The binder covers a mostly helical face of a carboxymuconolactone decarboxylase from Nostocales. Small and hydrophobic side chains line two helical stretches of this face, with a short loop between them and arginines at the edges. The binder is an 89-residue minibinder that presents its second and third helices to the target. All structures and binding effects described here come from computation, and none has been measured.

Target sequence: MSKPLGYYTAYTPGDDSLLEKLQEEYGSTFEKISKREKLVILTVLASHLGCQLEGDVRSEIFAVAAEMRDQLSSPDQAGVMFAIISQIRWGQNAEPVHHS

Starting binder: SKLDEMKEVVEEKEQVALELIEQLKNREISVQDVLKKLARIAHGLLLKIAALHAEEPSDEIVDLFFDVDEWFFDQALKVYYVEKALEAQ

The two are predicted to dock like this:
Amino acid sequence: MSKPLGYYTAYTPGDDSLLEKLQEEYGSTFEKISKREKLVILTVLASHLGCQLEGDVRSEIFAVAAEMRDQLSSPDQAGVMFAIISQIRWGQNAEPVHHS
Amino acid sequence: SKLDEMKEVVEEKEQVALELIEQLKNREISVQDVLKKLARIAHGLLLKIAALHAEEPSDEIVDLFFDVDEWFFDQALKVYYVEKALEAQ
């Protein structure tokens, strides 16, 4: 069962927030937004958050990402995305990497 | 057209990215600096393409959004291989 956005955010019904407006327009589970449109949103948000975070990124991570893109099924790609986002939000992350 | 103008901006930034990779090959810039610059250039382009779509919605603009995203990922992947080649010298 899909959970509404308020389950995953600090949204409170009646707070006149952006999330309230978006849920009114697109549904509380964003059911009125297509998979392709959801991927646009995710790409923008991931890129923004990535640009705001500090720390070096090992270049090999791009090879890992390419392996996942090329070898995982679409359902497993989505499952990996879910697992990674959960850890970013709940803090099971290695400390920022710094190279000189 | 506005789409044609956007494609010209994309091509300009693609040339900047290719120059960064050449600088890396010449050891004139660090891997981390290239990766950071690539990410920021790509993000800026995606925001501009999304803004264009909001003004003039079309499937072609969405296709450009994802094509640009994948192209810049391919450049970051290339950075990894350049780094490995430089380390093997």

Each round makes one or more swaps in the incumbent, the best design so far, and compares the result with it. Swaps always name binder residues.

## Round 1: F65N

With F65N, the binder is predicted to bind far more weakly than the starting design. F65, on helix 3, lies against the target's V40, T43 and V44, and with asparagine there the complex cannot be modelled reliably. A small polar amide is probably a poor cover for this largely nonpolar patch.

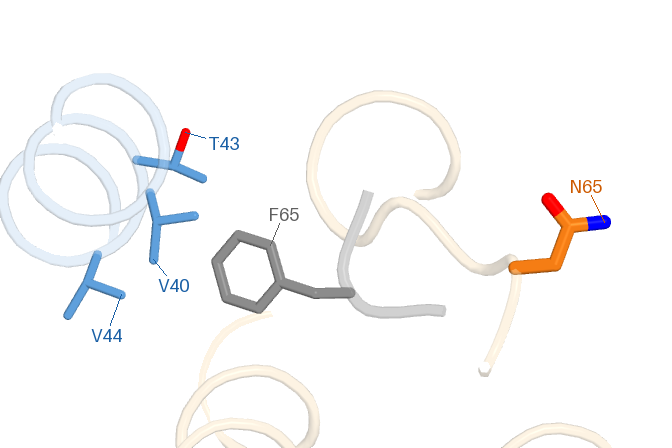
F65N, laid onto the starting pose beside target V40, T43 and V44, with the old side chain gray, the new one orange and target residues blue. The close-ups each come from a single predicted structure, whose polar contacts are dashed; the text goes by what most predictions agree on, which may be fewer bonds.

## Round 2: L77F

L77F also gives a design predicted to bind far more weakly. L77, on helix 3, nestles against the target's F62, A63 and A66, while the variant has no dependable placement. Both side chains are hydrophobic, so shape is the likely problem: a rigid ring may not fit where the leucine does.

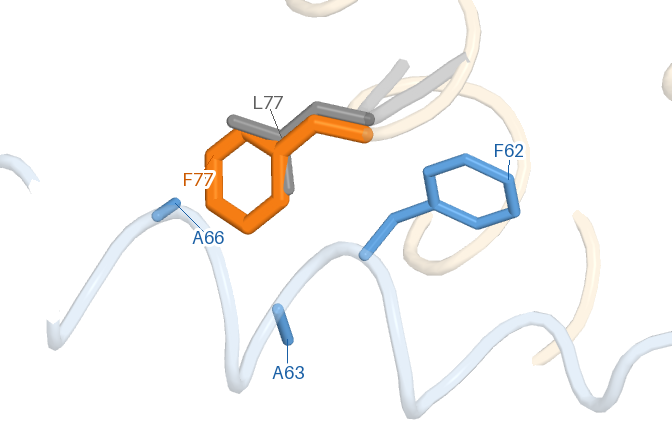
L77F with target F62, A63 and A66.

## Round 3: Q32Y, H43A, A76M

Together, Q32Y, H43A and A76M are predicted to make binding much weaker. On helix 2 of the incumbent, Q32 rests against target D56 and hydrogen-bonds to the backbone of V57, while H43 hydrogen-bonds to target S47 and lies along S47, H48 and C51. A76, on helix 3, meets target F62. The variant's pose is uncertain, and no single swap can be blamed.

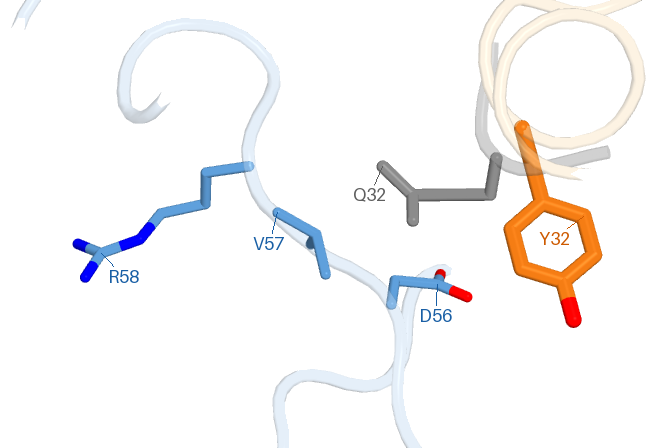
Q32Y with target D56, V57 and R58.

## Round 4: F65L

The F65L variant is predicted to bind more tightly and becomes the incumbent. Leucine only grazes target V40 and T43, where phenylalanine lay firmly against both and against V44, but binder D69 now settles against T43. The smaller side chain may let the helix seat better while keeping the nonpolar character that asparagine lacked.

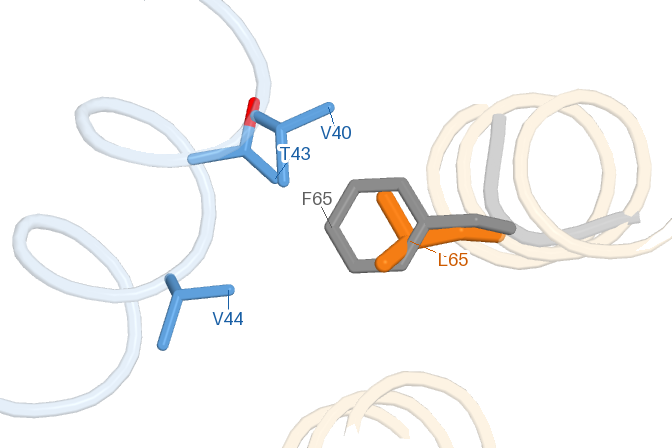
F65L with target V40, T43 and V44.

## Round 5: A76G, Y80H

Combining A76G and Y80H on helix 3 yields a design predicted to bind more tightly, and both swaps carry forward. Y80 lay against the target's S59, E60 and A63. Histidine gives up A63, keeps the other contacts, and adds hydrogen bonds to S59 and the backbone of E60. G76 only brushes target F62, on which the alanine rested. The new hydrogen bonds are a plausible source of the gain, though neither swap is tested alone.

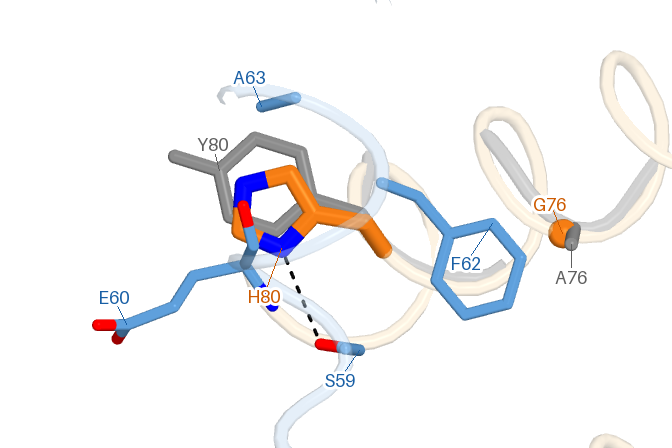
Y80H and A76G with target S59, E60, F62 and A63.

## Round 6: E70W, F73W

A design carrying E70W and F73W is predicted to bind much more weakly than the incumbent. On helix 3, E70 forms a salt bridge with target R69, and F73 sits among target F62, A65, A66 and R69. W70 hardly reaches the arginine, and W73 keeps only F62 and A65. Binder D74 also loses its salt bridge to R69, and binder L77 leaves target A66. The two bulky rings appear to disrupt both charge pairing and the nearby fit.

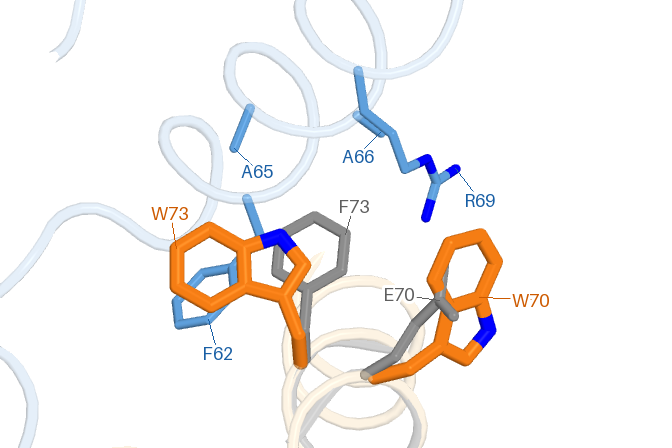
F73W and E70W with target F62, A65, A66 and R69.

## Round 7: D33A

D33A is predicted to bind about as well as the incumbent and is not kept. Neither side chain at this helix 2 position makes lasting contact with the target, which fits the lack of effect.

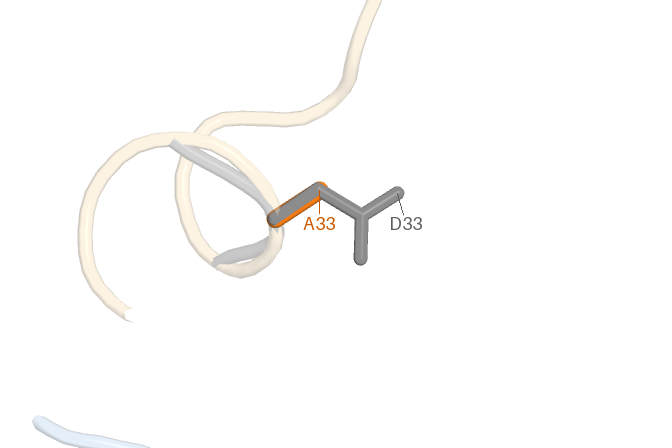
D33A, with no target residue close enough to be drawn.

## Round 8: L65A, F73Y

When L65A is paired with F73Y, the binder is predicted to bind far more weakly. Alanine at 65 loses the leucine's light contact with target V40 and T43. Y73 keeps the phenylalanine's neighbors and adds hydrogen bonds to the backbone of target F62 and A66. Elsewhere, binder L77 slips off target A66, and binder Q32 picks up target H99. The added contacts seem not to offset the losses, and either swap could be responsible.

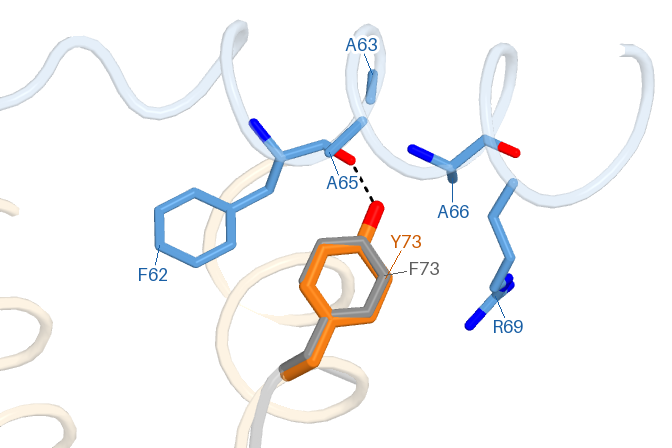
F73Y with target F62, A63, A65, A66 and R69.

## Round 9: L35H, A39I, L65V

L35H, A39I and L65V produce a binder predicted to bind much more weakly. On helix 2 of the incumbent, L35 leans on target S59 and F62, and A39 just reaches target C51. The variant cannot be placed with confidence. A polar ring beside F62 could contribute, as could isoleucine at 39 and valine at 65, since side chains branched close to the backbone suit helices less well.

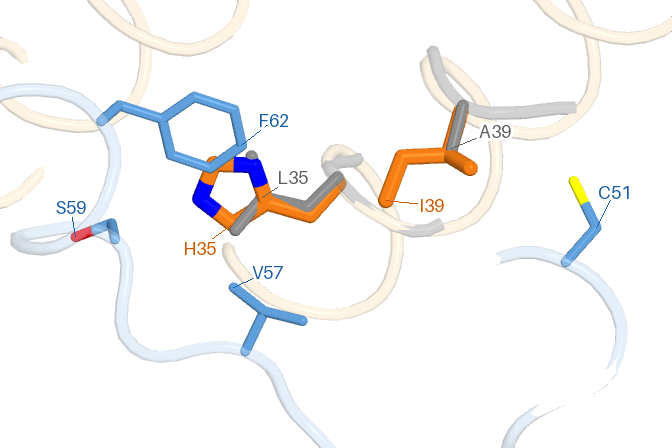
L35H and A39I with target C51, V57, S59 and F62.

## Round 10: R40E, L46H, G76F

With R40E, L46H and G76F, the design is predicted to bind far more weakly. All three positions touch the target only lightly in the incumbent: R40 at C51, L46 at T43 and S47, and G76 at F62. R40 no longer shows the hydrogen bond to the C51 backbone that it made at the start. No reliable pose emerges to show whether charge reversal, added polarity or added bulk matters most.

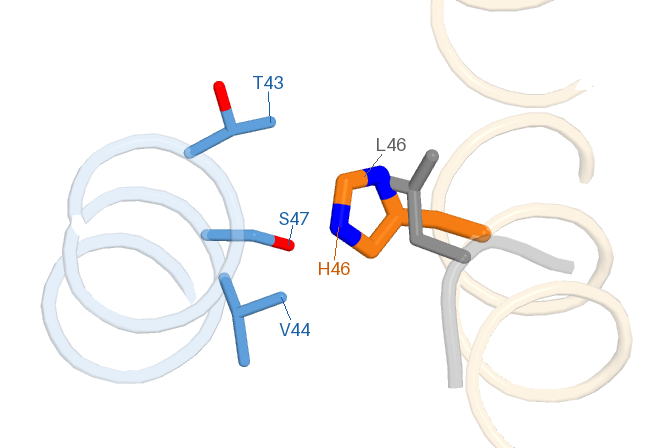
L46H with target T43, V44 and S47.

## Round 11: H43R, F66M

The pair H43R and F66M is predicted to leave the binder holding on much more weakly. R43 stays against target S47, H48 and C51, with its hydrogen bond going to H48 instead of S47. On helix 3, F66 covered target L39 and V40, whereas methionine only skims V40 and T43. Binder E70 and F73 both lose target R69. Losing the ring's broad hydrophobic face may loosen helix 3, but the arginine could share the blame.

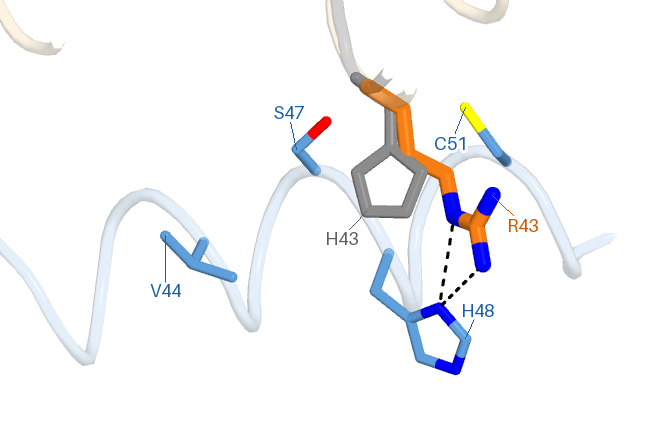
H43R with target V44, S47, H48 and C51.

## Round 12: L46F, F73Y

L46F together with F73Y is predicted to bind far more weakly. F46 makes fuller contact with target T43 and S47 than leucine did. Y73 again hydrogen-bonds to the backbone of target F62 and A66, but loses A65. Binder D69 leaves target T43, E70 loses its salt bridge to target R69, and L77 leaves target A66. That last loss also occurs in round 8, suggesting that the tyrosine hydroxyl disturbs the fit, although F73Y is never tested alone.

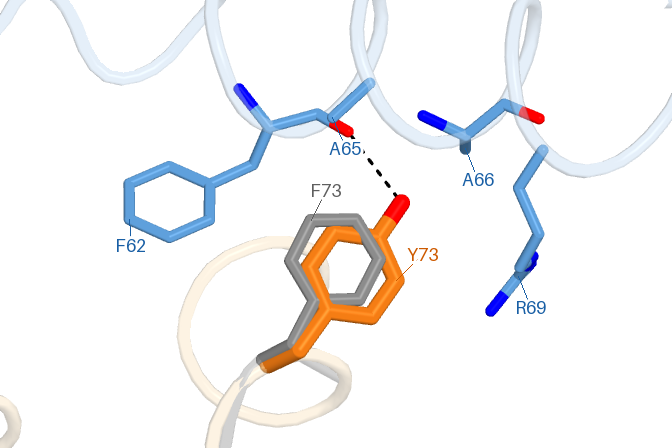
F73Y with target F62, A65, A66 and R69.

## Round 13: E14K, I21V, A51E

Predicted binding is essentially unchanged by E14K, I21V and A51E, so the incumbent stays. Positions 14 and 21 are on helix 1 and position 51 is on helix 2, and none engages the target consistently before or after.

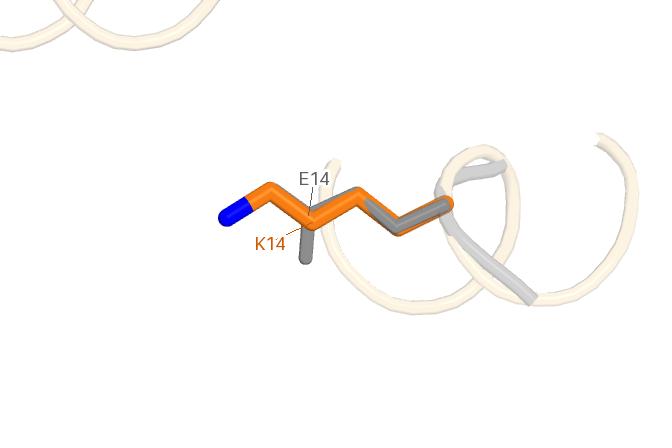
E14K, with no target residue close enough to be drawn.

## Round 14: R40K, D69L, F73D

The variant with R40K, D69L and F73D is predicted to bind much more weakly. In the incumbent, R40 grazes target C51, D69 rests on target T43, and F73 fills the patch around target F62. The new complex is too uncertain to read contacts from. Putting a charge on that hydrophobic patch is the likeliest cost on chemical grounds, but F73D is not isolated.

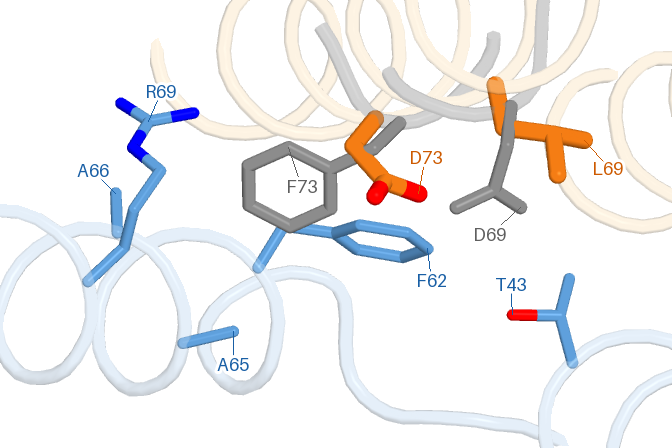
F73D and D69L with target T43, F62, A65, A66 and R69.

## Round 15: H80S

H80S is predicted to bind more weakly. Serine still touches target S59, but loses the histidine's hydrogen bond to it and all contact with target E60. It is probably too short to reach these partners, which supports a real role for the histidine introduced in round 5.

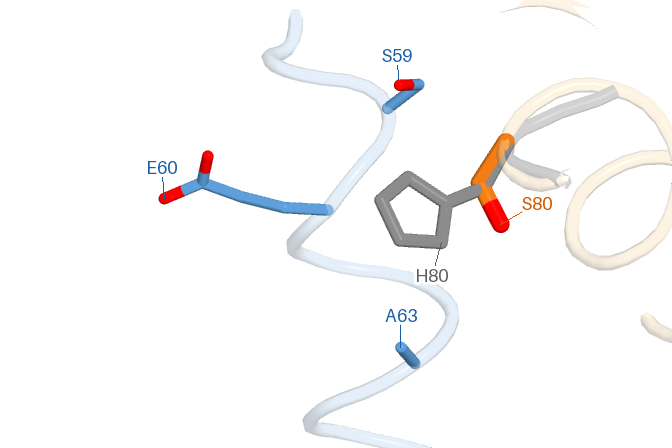
H80S with target S59, E60 and A63.

## Round 16: E14K, D33A, A42K

With E14K, D33A and A42K, the design is predicted to bind more tightly, and it takes over as the incumbent. K14 and A33 stay clear of the target, while K42, on helix 2, gains a glancing contact with target S47 that alanine lacked. So little contact does not explain the gain. All three swaps make the binder more positive, which may matter. A42K is the only one absent from the neutral rounds 7 and 13, but it is not tested alone.

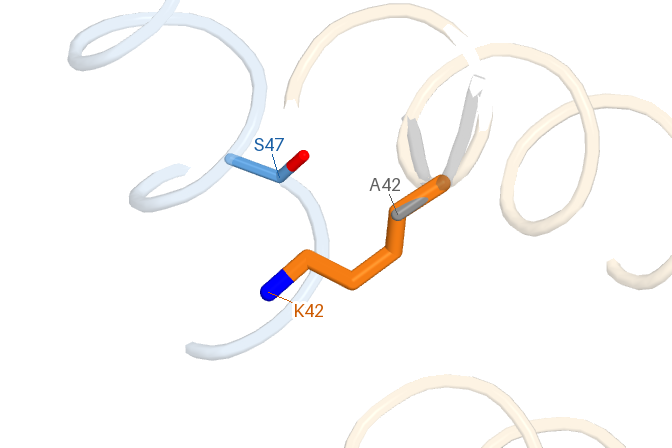
A42K with target S47.

## Round 17: E83L

E83L is predicted to bind about as tightly as the incumbent and is set aside. E83, late in helix 3, hydrogen-bonds to target S59, which leucine merely brushes. That bond seems to add little, perhaps because binder H80 also bonds to S59.

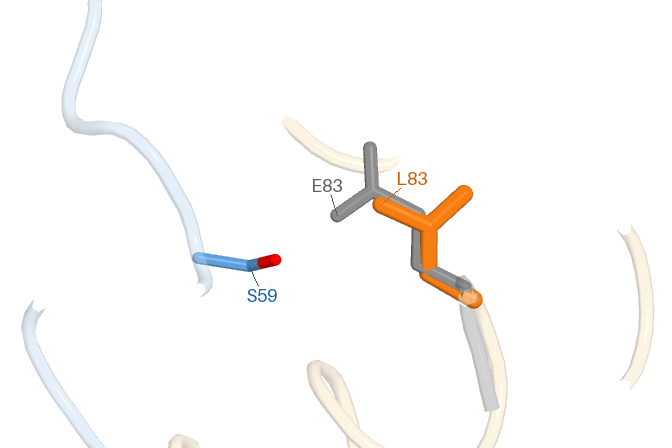
E83L with target S59.

## Round 18: F66D, F73W, G76L

Making F66D, F73W and G76L at once gives a design predicted to bind far more weakly. A charge replaces the ring covering target L39 and V40, and larger side chains enter both positions beside target F62. The model finds no trustworthy arrangement, so lost hydrophobic contact and crowding remain possible causes that cannot be separated.

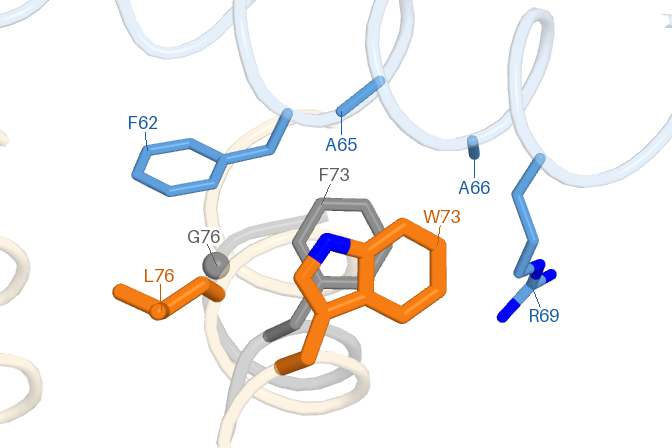
F73W and G76L with target F62, A65, A66 and R69.

## Round 19: H43L

H43L makes no appreciable difference to predicted binding, and the incumbent stands. Leucine lies along target S47, H48 and C51 as histidine did, without the hydrogen bond to S47, and binder F66 gains contact with target R36. Filling this space may matter more than the bond.

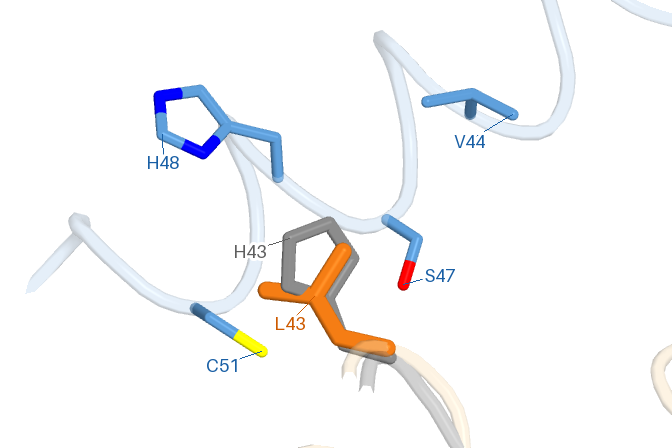
H43L with target V44, S47, H48 and C51.

## The final design

The best design overall comes from round 16 and carries E14K, D33A, A42K, F65L, A76G and Y80H. It is predicted to bind far more tightly than the start, with a confidently modelled interface.

Final binder: SKLDEMKEVVEEKKQVALELIEQLKNREISVQAVLKKLARIKHGLLLKIAALHAEEPSDEIVDLLFDVDEWFFDQGLKVHYVEKALEAQ

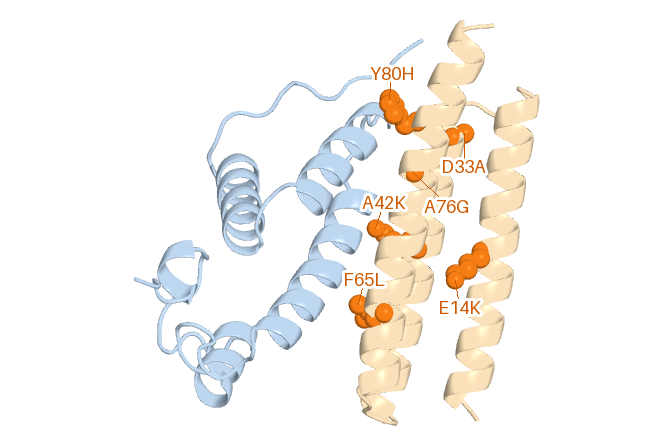
The final complex, with the target pale blue, the binder pale orange and the side chains that differ from the start as orange spheres.

## What this target wants

The predictions favor a closely fitted hydrophobic core on binder helix 3: F66 over target L39 and V40, and F73 and L77 around target F62 and A66. Binder L35 meets the same F62 from helix 2. At binder position 65, leucine is preferred to phenylalanine, and asparagine fares far worse. Every variant that changes F66 or F73 is predicted to bind much more weakly, though each also carries other swaps.

Polar contacts surround this core. Binder D59 and D63 pair with target R36, binder E70 and D74 pair with target R69, and binder Q32 bonds to the target's loop backbone at V57. Position 80 favors histidine, which can hydrogen-bond to both target S59 and the E60 backbone. Position 43 accepts histidine or leucine, and position 83 glutamate or leucine.

The predictions argue against a ring at 77 and a short side chain at 80. Less directly, they argue against bulk at 76, polar or charged groups in the core, and changes that break the salt bridges to target R69. Extra hydrogen bonds are not enough when the surrounding fit suffers, as the designs with Y73 suggest.